The starting design is a nanobody that lies along a helix of its target, a phage tail assembly chaperone (protein E, or 41 or 14) from Rhodobacterales.

Target sequence: MDLPITISLKRPITVDGKTIDSLTFDEPTIGAQIDYAELEDELGLAEMRHALANAGASDTGPDGIPASVSMRVTQFWIEALAGLPKGAARGIKASDQMAVNTAVDAVLSVQAAGSDEAPEVGNESPAL

Starting nanobody: QVQLVESGGGSVQAGGSLRLSCAASGRTGDLISSAWFRQAPGKERENVAVILWFLGRTYYAESVKGRFTISRDNAKNTVYLQMNSLKPEDTAVYYCAASSDYDLMLTRETGYDYWGQGTQVTVSS

A model of the two together, with the target as the first chain:
């Protein structure tokens, strides 16, 4: 997979008074990794994952991570990987969500793998 | 280079539940998305659900929302489809699919590079 990944938006958004009709996602910076660790602390996400693992529950099922928490994590990575200001991803329209989320997931999956093996989710990944 | 093996299909009465599994093996580290598709007799294959491997975001066909749940266990490289409140119209061959290439066509067959052989689900009245 070749980075960066560029997505054309079906519905352009406005960021700081400028129209944005595409987003380009590149590998996370060390700063983004630090900021993500701070977000995890704020959300109590590590504790949620630990409790779910102890209960044998999936992160993605109806009893998993609350949607509001999952969406904040997704918003963070959209902004961090595309170089957008905080909050800008909130303007992305529903018709673009799948394409944007797929591109972010692809970038983060490459960073987590480091090899041909599947990534280990929940312990090492800055995203989820 | 990825192999997908479905299991868990079978026969069940309407209102019942089944859980399908799709185990992935081979070069799975590049997987971006997985999905379930189904094909009823005489119909085209249709998307049922999609899951992104890293973020865990899920998407569902309207006909299964609230009844089916896609989930994953990345430690086992396995994707599940929990099917509740089954109806006779859910009768189909269910296929697991996965993609390692970035693609915007996650609800279309052409968005997936790897396919399982399918497992039959039969829901009787």
């Amino acid at each position: 997979m070749d980075l960066p990944i560029t997505i054309s938006l079906k519905r352009p958004i406005t960021v700081d008074g400028k129209t944005i009709d595409s987003l380009t996602f590149d590998e996370p910076t060390i700063g983004a990794q630090i900021d993500y660790a701070e977000l995890e602390d704020e959300l109590g996400l590590a504790e949620m994952r630990h409790a779910l693992a102890n209960a044998g529950a999936s992160d993605t099922g109806p009893d998993g991570i609350p949607a509001s928490v999952s969406m904040r994590v997704t918003q963070f990575w959209i902004e961090a990987l595309a170089g957008l200001p905080k909050g800008a991803a909130r303007g992305i329209k529903a018709s673009d969500q799948m394409a944007v989320n797929t591109a972010v997931d692809a970038v983060l999956s490459v960073q987590a793998a480091g090899s041909d093996e599947a990534p280990e989710v929940g312990n090492e990944s800055p995203a989820l | 280079q990825v192999q997908l093996v479905e299991s868990g299909g079978g026969s069940v009465q309407a209102g019942g539940s089944l859980r399908l599994s799709c185990a992935a093996s081979g070069r799975t580290g590049d997987l971006i998305s997985s999905a379930w598709f189904r094909q009823a007799p005489g119909k085209e294959r249709e998307n049922v659900a999609v899951i992104l491997w890293f973020l865990g975001r899920t998407y569902y066909a309207e006909s299964v929302k609230g009844r089916f749940t896609i989930s994953r266990d990345n430690a086992k490289n396995t994707v599940y489809l929990q099917m509740n409140s089954l109806k006779p119209e859910d009768t189909a061959v269910y296929y697991c699919a996965a993609s390692s290439d970035y693609d915007l066509m996650l609800t279309r067959e052409t968005g997936y590079d790897y396919w399982g052989q399918g497992t039959q689900v039969t829901v009787s009245s």

Residues are numbered sequentially along each chain, not by an antibody scheme. The binder's CDR2 loop covers target Asn101 to Ala112, with backbone hydrogen bonds to Asp105. Its CDR3 covers target Met98 to Ala103 and reaches Ile5 and Ile7 on a nearby strand. All structures and binding effects here are computed, and none is measured in a laboratory.

Each candidate is built on and compared with the best design so far, the template. Replacements are always in the binder.

The first candidate combines L52F and S100R. In CDR2, Leu52 rests on target Asn101, Thr102 and Asp105, while CDR3's Ser100 makes no lasting contact. The predicted consequence is that binding worsens. No reliable pose emerges. Phenylalanine may crowd the helix, but the arginine could also be responsible.

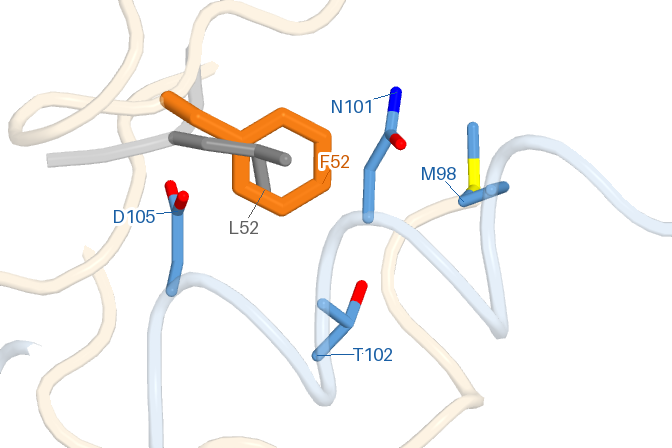
L52F beside target Asn101, Thr102 and Asp105, with the old side chain gray, the new one orange and target residues blue. Each close-up shows one of several predicted models, with close polar atoms joined by dashes; some don't hold up in repeat predictions, and the text doesn't count them.

Next come L55Q and L104F. CDR2's Leu55 lies against target Asn101, Val104 and Asp105, and CDR3's Leu104 against target Ile7 and Ala99. The short version: likely worse binding. The model cannot place this binder with confidence, perhaps because one hydrophobic contact turns polar or because the other grows bulkier.

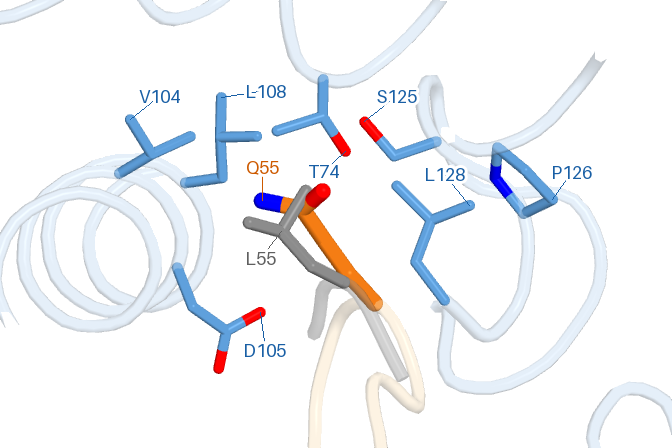
L55Q near target Val104, Asp105 and Leu108.

W53F and Y59R both alter CDR2, where Trp53 grazes target Asp105 and Tyr59 covers target Met98 while hydrogen-bonding to Asn101. Carrying both, the binder is predicted to bind worse than the template. Its pose is uncertain. Losing tyrosine's pairing of ring and hydroxyl is a plausible cause, though neither replacement is tested alone.

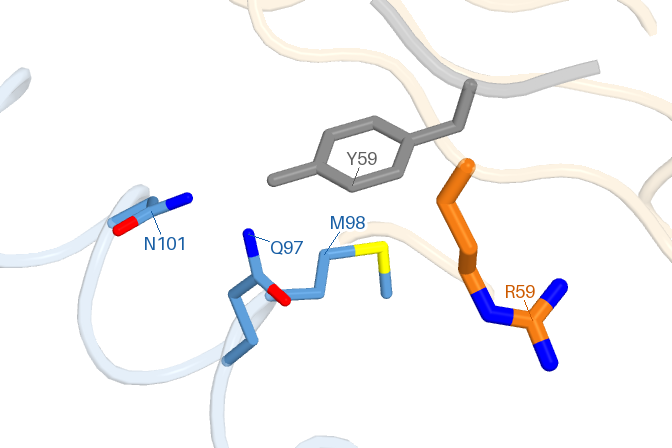
Y59R near target Gln97, Met98 and Asn101.

L55I changes only Leu55, which packs against the helix and makes a backbone hydrogen bond to target Asp105. Here binding is predicted to worsen, with no dependable pose. Isoleucine is just as hydrophobic but branches nearer the backbone, so this site probably needs leucine's shape.

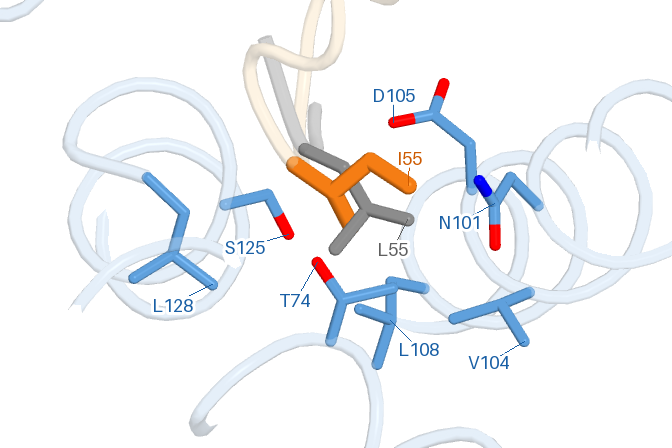
L55I near target Asn101, Val104, Asp105 and Leu108.

Another candidate joins R27S, L52A and L104W. CDR1's Arg27 has no regular partner, Leu52 sits on the target helix, and Leu104 meets target Ile7 and Ala99. In short, binding is likely worse. No convincing pose forms. Alanine may leave a gap or tryptophan may not fit, but the effects cannot be separated.

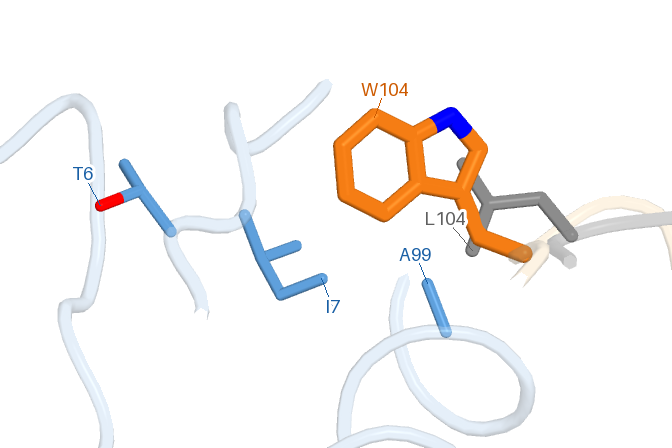
L104W near target Thr6, Ile7 and Ala99.

Y102F removes the hydroxyl from CDR3's Tyr102, which lies among target Ile5, Ile7, Thr102 and Ala103. With it, the binder is expected to bind better, and this candidate becomes the template. Phe102 keeps those contacts and adds target Met1 and Ala106. Burying a hydroxyl without a partner is costly, so a plain ring probably suits this largely nonpolar patch.

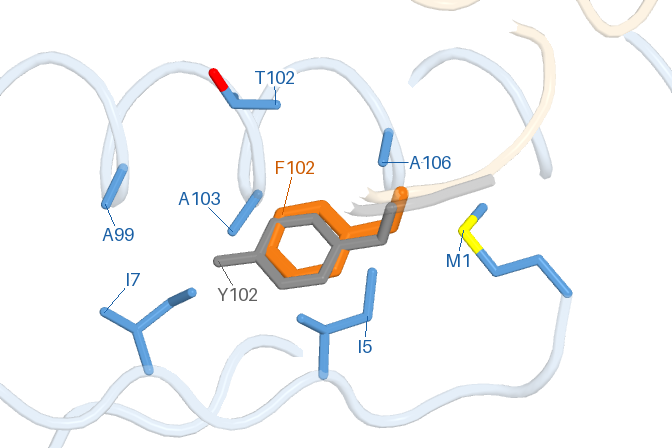
Y102F among target Met1, Ile5, Ile7, Thr102, Ala103 and Ala106.

L104P puts proline in place of the leucine touching target Ile7 and Ala99. Predicted binding holds, and the template stays. Pro104 keeps Ala99 but lets go of Ile7, suggesting that reaching the strand from here is dispensable.

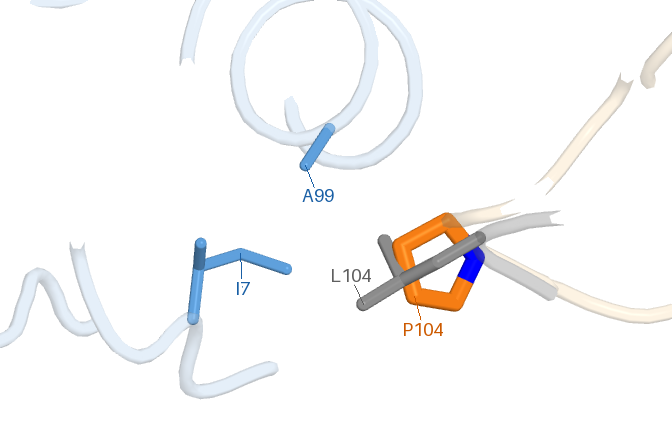
L104P beside target Ile7 and Ala99.

G29D adds a charge in CDR1, where Gly29 just brushes target Ser109 and Ala113. The short version: likely no change, so it is not kept. Asp29 finds no steady partner, as might be expected at the interface's edge. The binder's Trp53 gains a backbone hydrogen bond to target Asp105, without evident benefit.

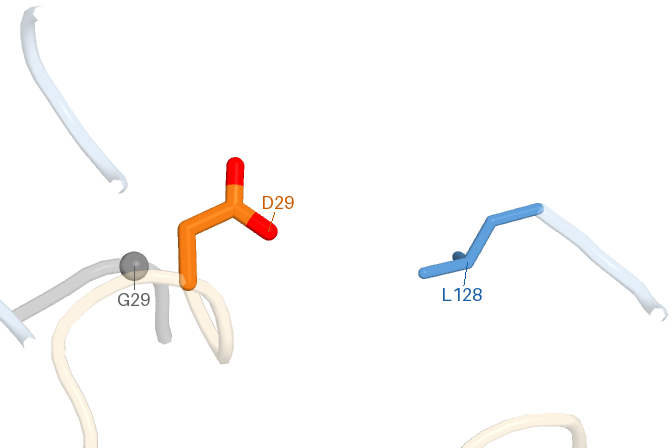
G29D with target Leu128.

L106P replaces CDR3's Leu106, which covers target Met98 and Thr102. Carrying it, the binder is modelled to bind like the template, which stays. Proline's ring seems an adequate substitute, touching both residues. Elsewhere, the binder's Ile32 gains target Ser109, while its Phe54 loses packing on Asp105 and Ser109.

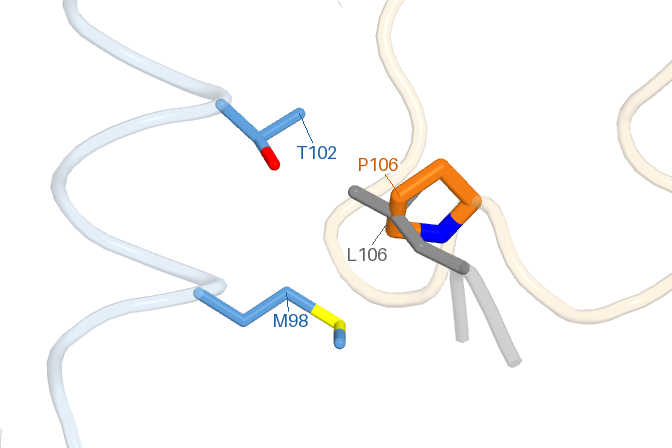
L106P beside target Met98 and Thr102.

I32L and R57N arrive together. In the current template, CDR1's Ile32 touches target Met1 and Ala106, while CDR2's Arg57 hydrogen-bonds to target Ser70 and leans on Met71. Predicted binding improves, and both are carried forward. Leu32 only skims target Asp105 and Ser109, and Asn57 hydrogen-bonds to target Thr74. A shorter polar side chain may cost less to hold still than arginine, but either replacement could account for the gain.

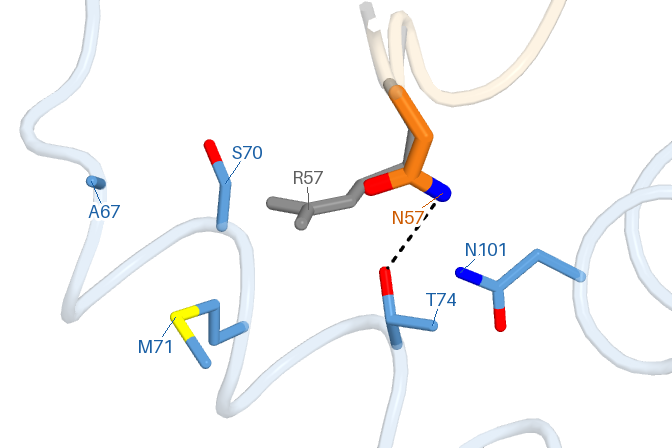
R57N near target Ser70, Met71, Thr74 and Asn101.

L32T and L55S make two leucines small and polar. Leu32 is only lightly engaged, whereas Leu55 now packs against target Trp77 and Leu108 and keeps its backbone bond to Asp105. The verdict is likely much worse binding. No trustworthy pose remains. Lost hydrophobic packing at position 55 would fit the earlier results there, although Thr32 may contribute.

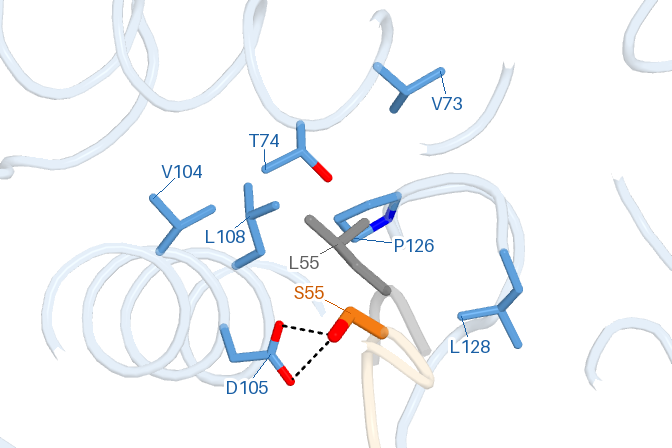
L55S near target Thr74, Val104, Asp105 and Leu108.

F54I trims CDR2's Phe54, which makes a backbone bond to target Asp105 and spreads over Asp105, Leu108, Ser109, Ala112, Ser125 and Pro126. With this replacement the binder is predicted to bind better, giving a new template. Ile54 keeps the bond and the packing on Asp105, Leu108 and Ser109, and the binder's Trp53 gains its own backbone bond to Asp105. The smaller side chain may let the loop settle onto the helix.

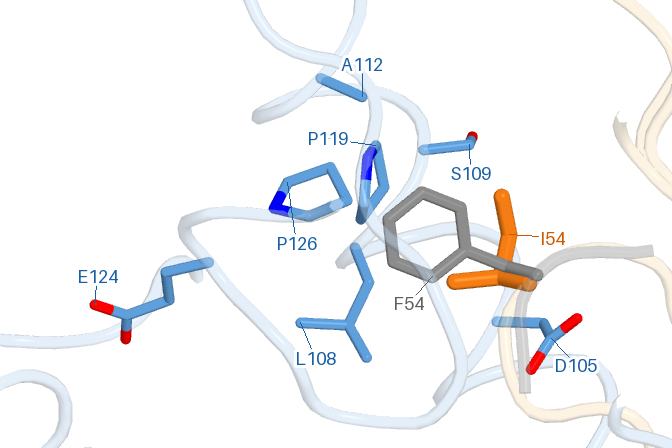
F54I near target Asp105, Leu108, Ser109, Ala112 and Pro126.

The next candidate combines L52N, G56A and L104A. Leu52 contacts target Asn101 and Asp105, CDR2's Gly56 grazes target Thr60 and Val121, and Leu104 meets target Ile7, Ala99 and Thr102. Predicted binding worsens sharply, and the binder cannot be reliably positioned. Lost hydrophobic packing could explain this, as could strain in a loop that needs glycine's flexibility.

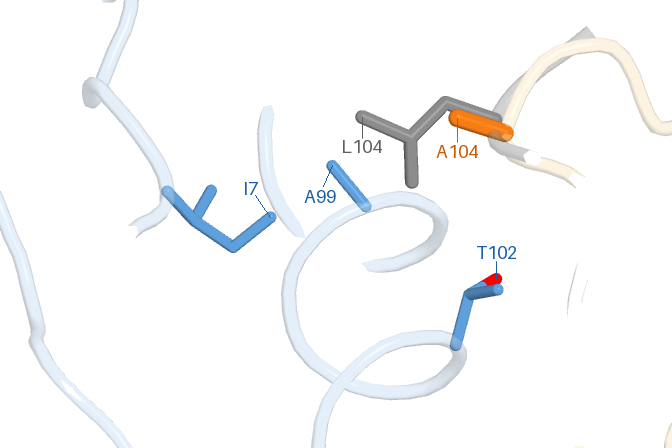
L104A laid onto the template's pose, beside target Ile7, Ala99 and Thr102.

L106P returns on the newer template, where Leu106 still covers target Met98 and Thr102. This time, the short version is likely worse binding. The pose shifts, Pro106 keeps only Met98, and the binder's Leu104 also loses target Thr102. Proline's effect here appears to depend on the rest of the design.

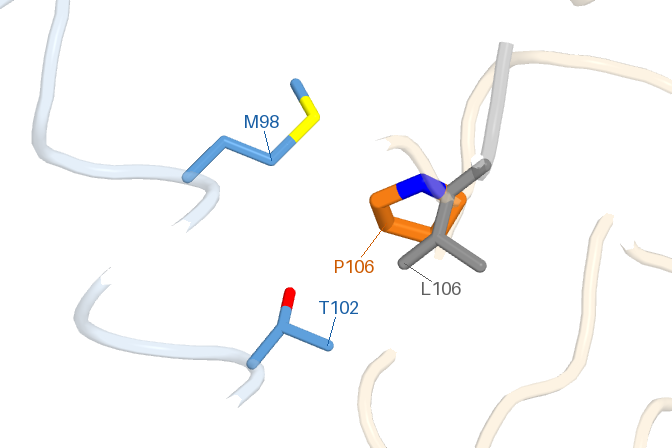
L106P with target Met98 and Thr102.

W53R, L104P and L106P are then combined. Trp53 bonds through its backbone to target Asp105, Leu104 touches target Ile7, Ala99 and Thr102, and Leu106 touches target Met98 and Thr102. Carrying all three, the binder is expected to bind better, and it becomes the template. The pose shifts, with Arg53 keeping the backbone bond, Pro104 on Ala99, and Pro106 on Met98 and Thr102. The binder's Leu52 gains target Thr102, and its Leu55 trades target Trp77 for Val104 and Asp105. The prolines may stiffen CDR3 in a useful shape, and arginine may favor the nearby acidic Asp105, but no single replacement can be credited.

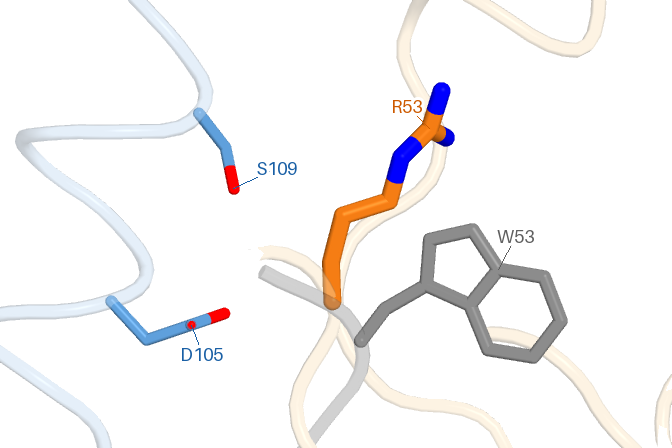
W53R beside target Asp105 and Ser109.

D113N removes a charge from CDR3's Asp113, which has no lasting target contact. Computed binding holds, and the template is unchanged. Asn113 also stays clear of the target, which probably explains the indifference, although the binder's Ser71 loses touch with target Thr60.

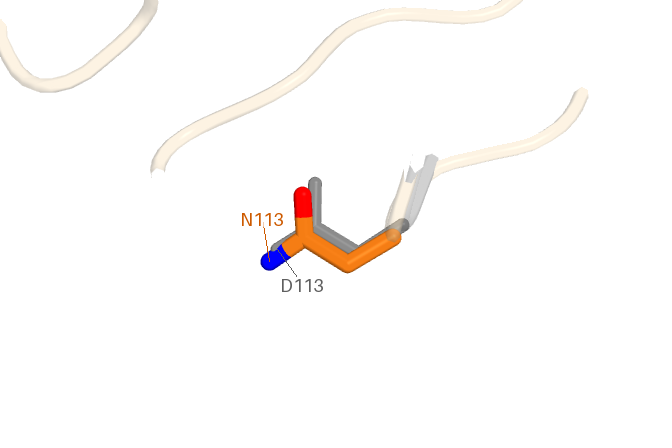
D113N, with no target residue close enough to draw.

T110E adds a charge at CDR3's Thr110, another residue without a steady partner. The short version: likely no change, so it is not kept. Glu110 finds no partner either, and presumably faces solvent.

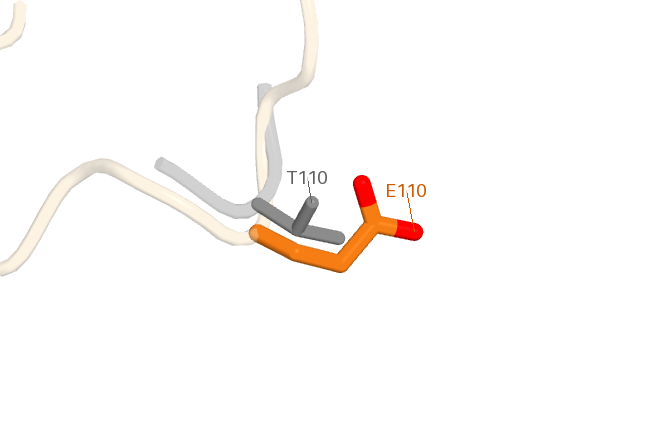
T110E, with no target residue near enough to show.

The best design overall carries I32L, W53R, F54I, R57N, Y102F, L104P and L106P. Its modelled interface is confident, and it is predicted to bind far better than the starting nanobody.

Final sequence: QVQLVESGGGSVQAGGSLRLSCAASGRTGDLLSSAWFRQAPGKERENVAVILRILGNTYYAESVKGRFTISRDNAKNTVYLQMNSLKPEDTAVYYCAASSDFDPMPTRETGYDYWGQGTQVTVSS

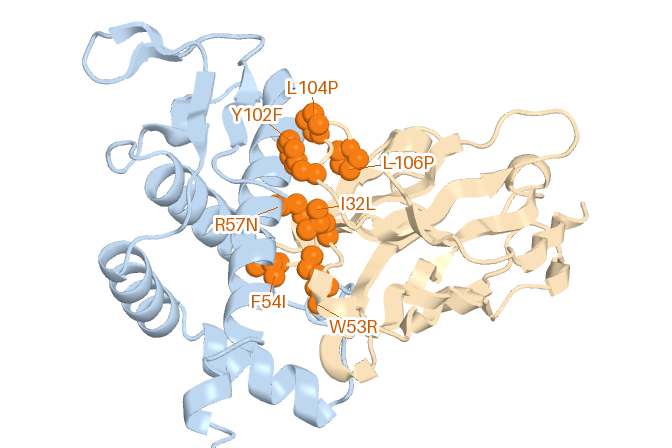
The final complex, with the target pale blue, the binder pale orange and side chains that differ from the start as orange spheres.

The predictions favor a binder that covers the target helix from Met98 to Ser109 with well-fitted, mostly nonpolar side chains. In CDR2, they favor backbone hydrogen bonds from positions 53 to 55 to target Asp105, with leucine at 52 and 55 and isoleucine over phenylalanine at 54. The binder's Tyr59 supplies a ring for target Met98 and a hydrogen bond for Asn101. In CDR3, phenylalanine at 102 suits the patch around target Ile5, Ile7 and Ala103. Prolines at 104 and 106 are favored together with Arg53, but neither helps alone, and Asn57 is supported only alongside Leu32.

The clearest thing to avoid is replacing the binder's Leu55, even with isoleucine. Changes to its Leu52 or Tyr59, and aromatic rings at 104, also look risky, though they appear only in combinations. Altering charge at peripheral binder positions 29, 110 and 113 brings no predicted gain.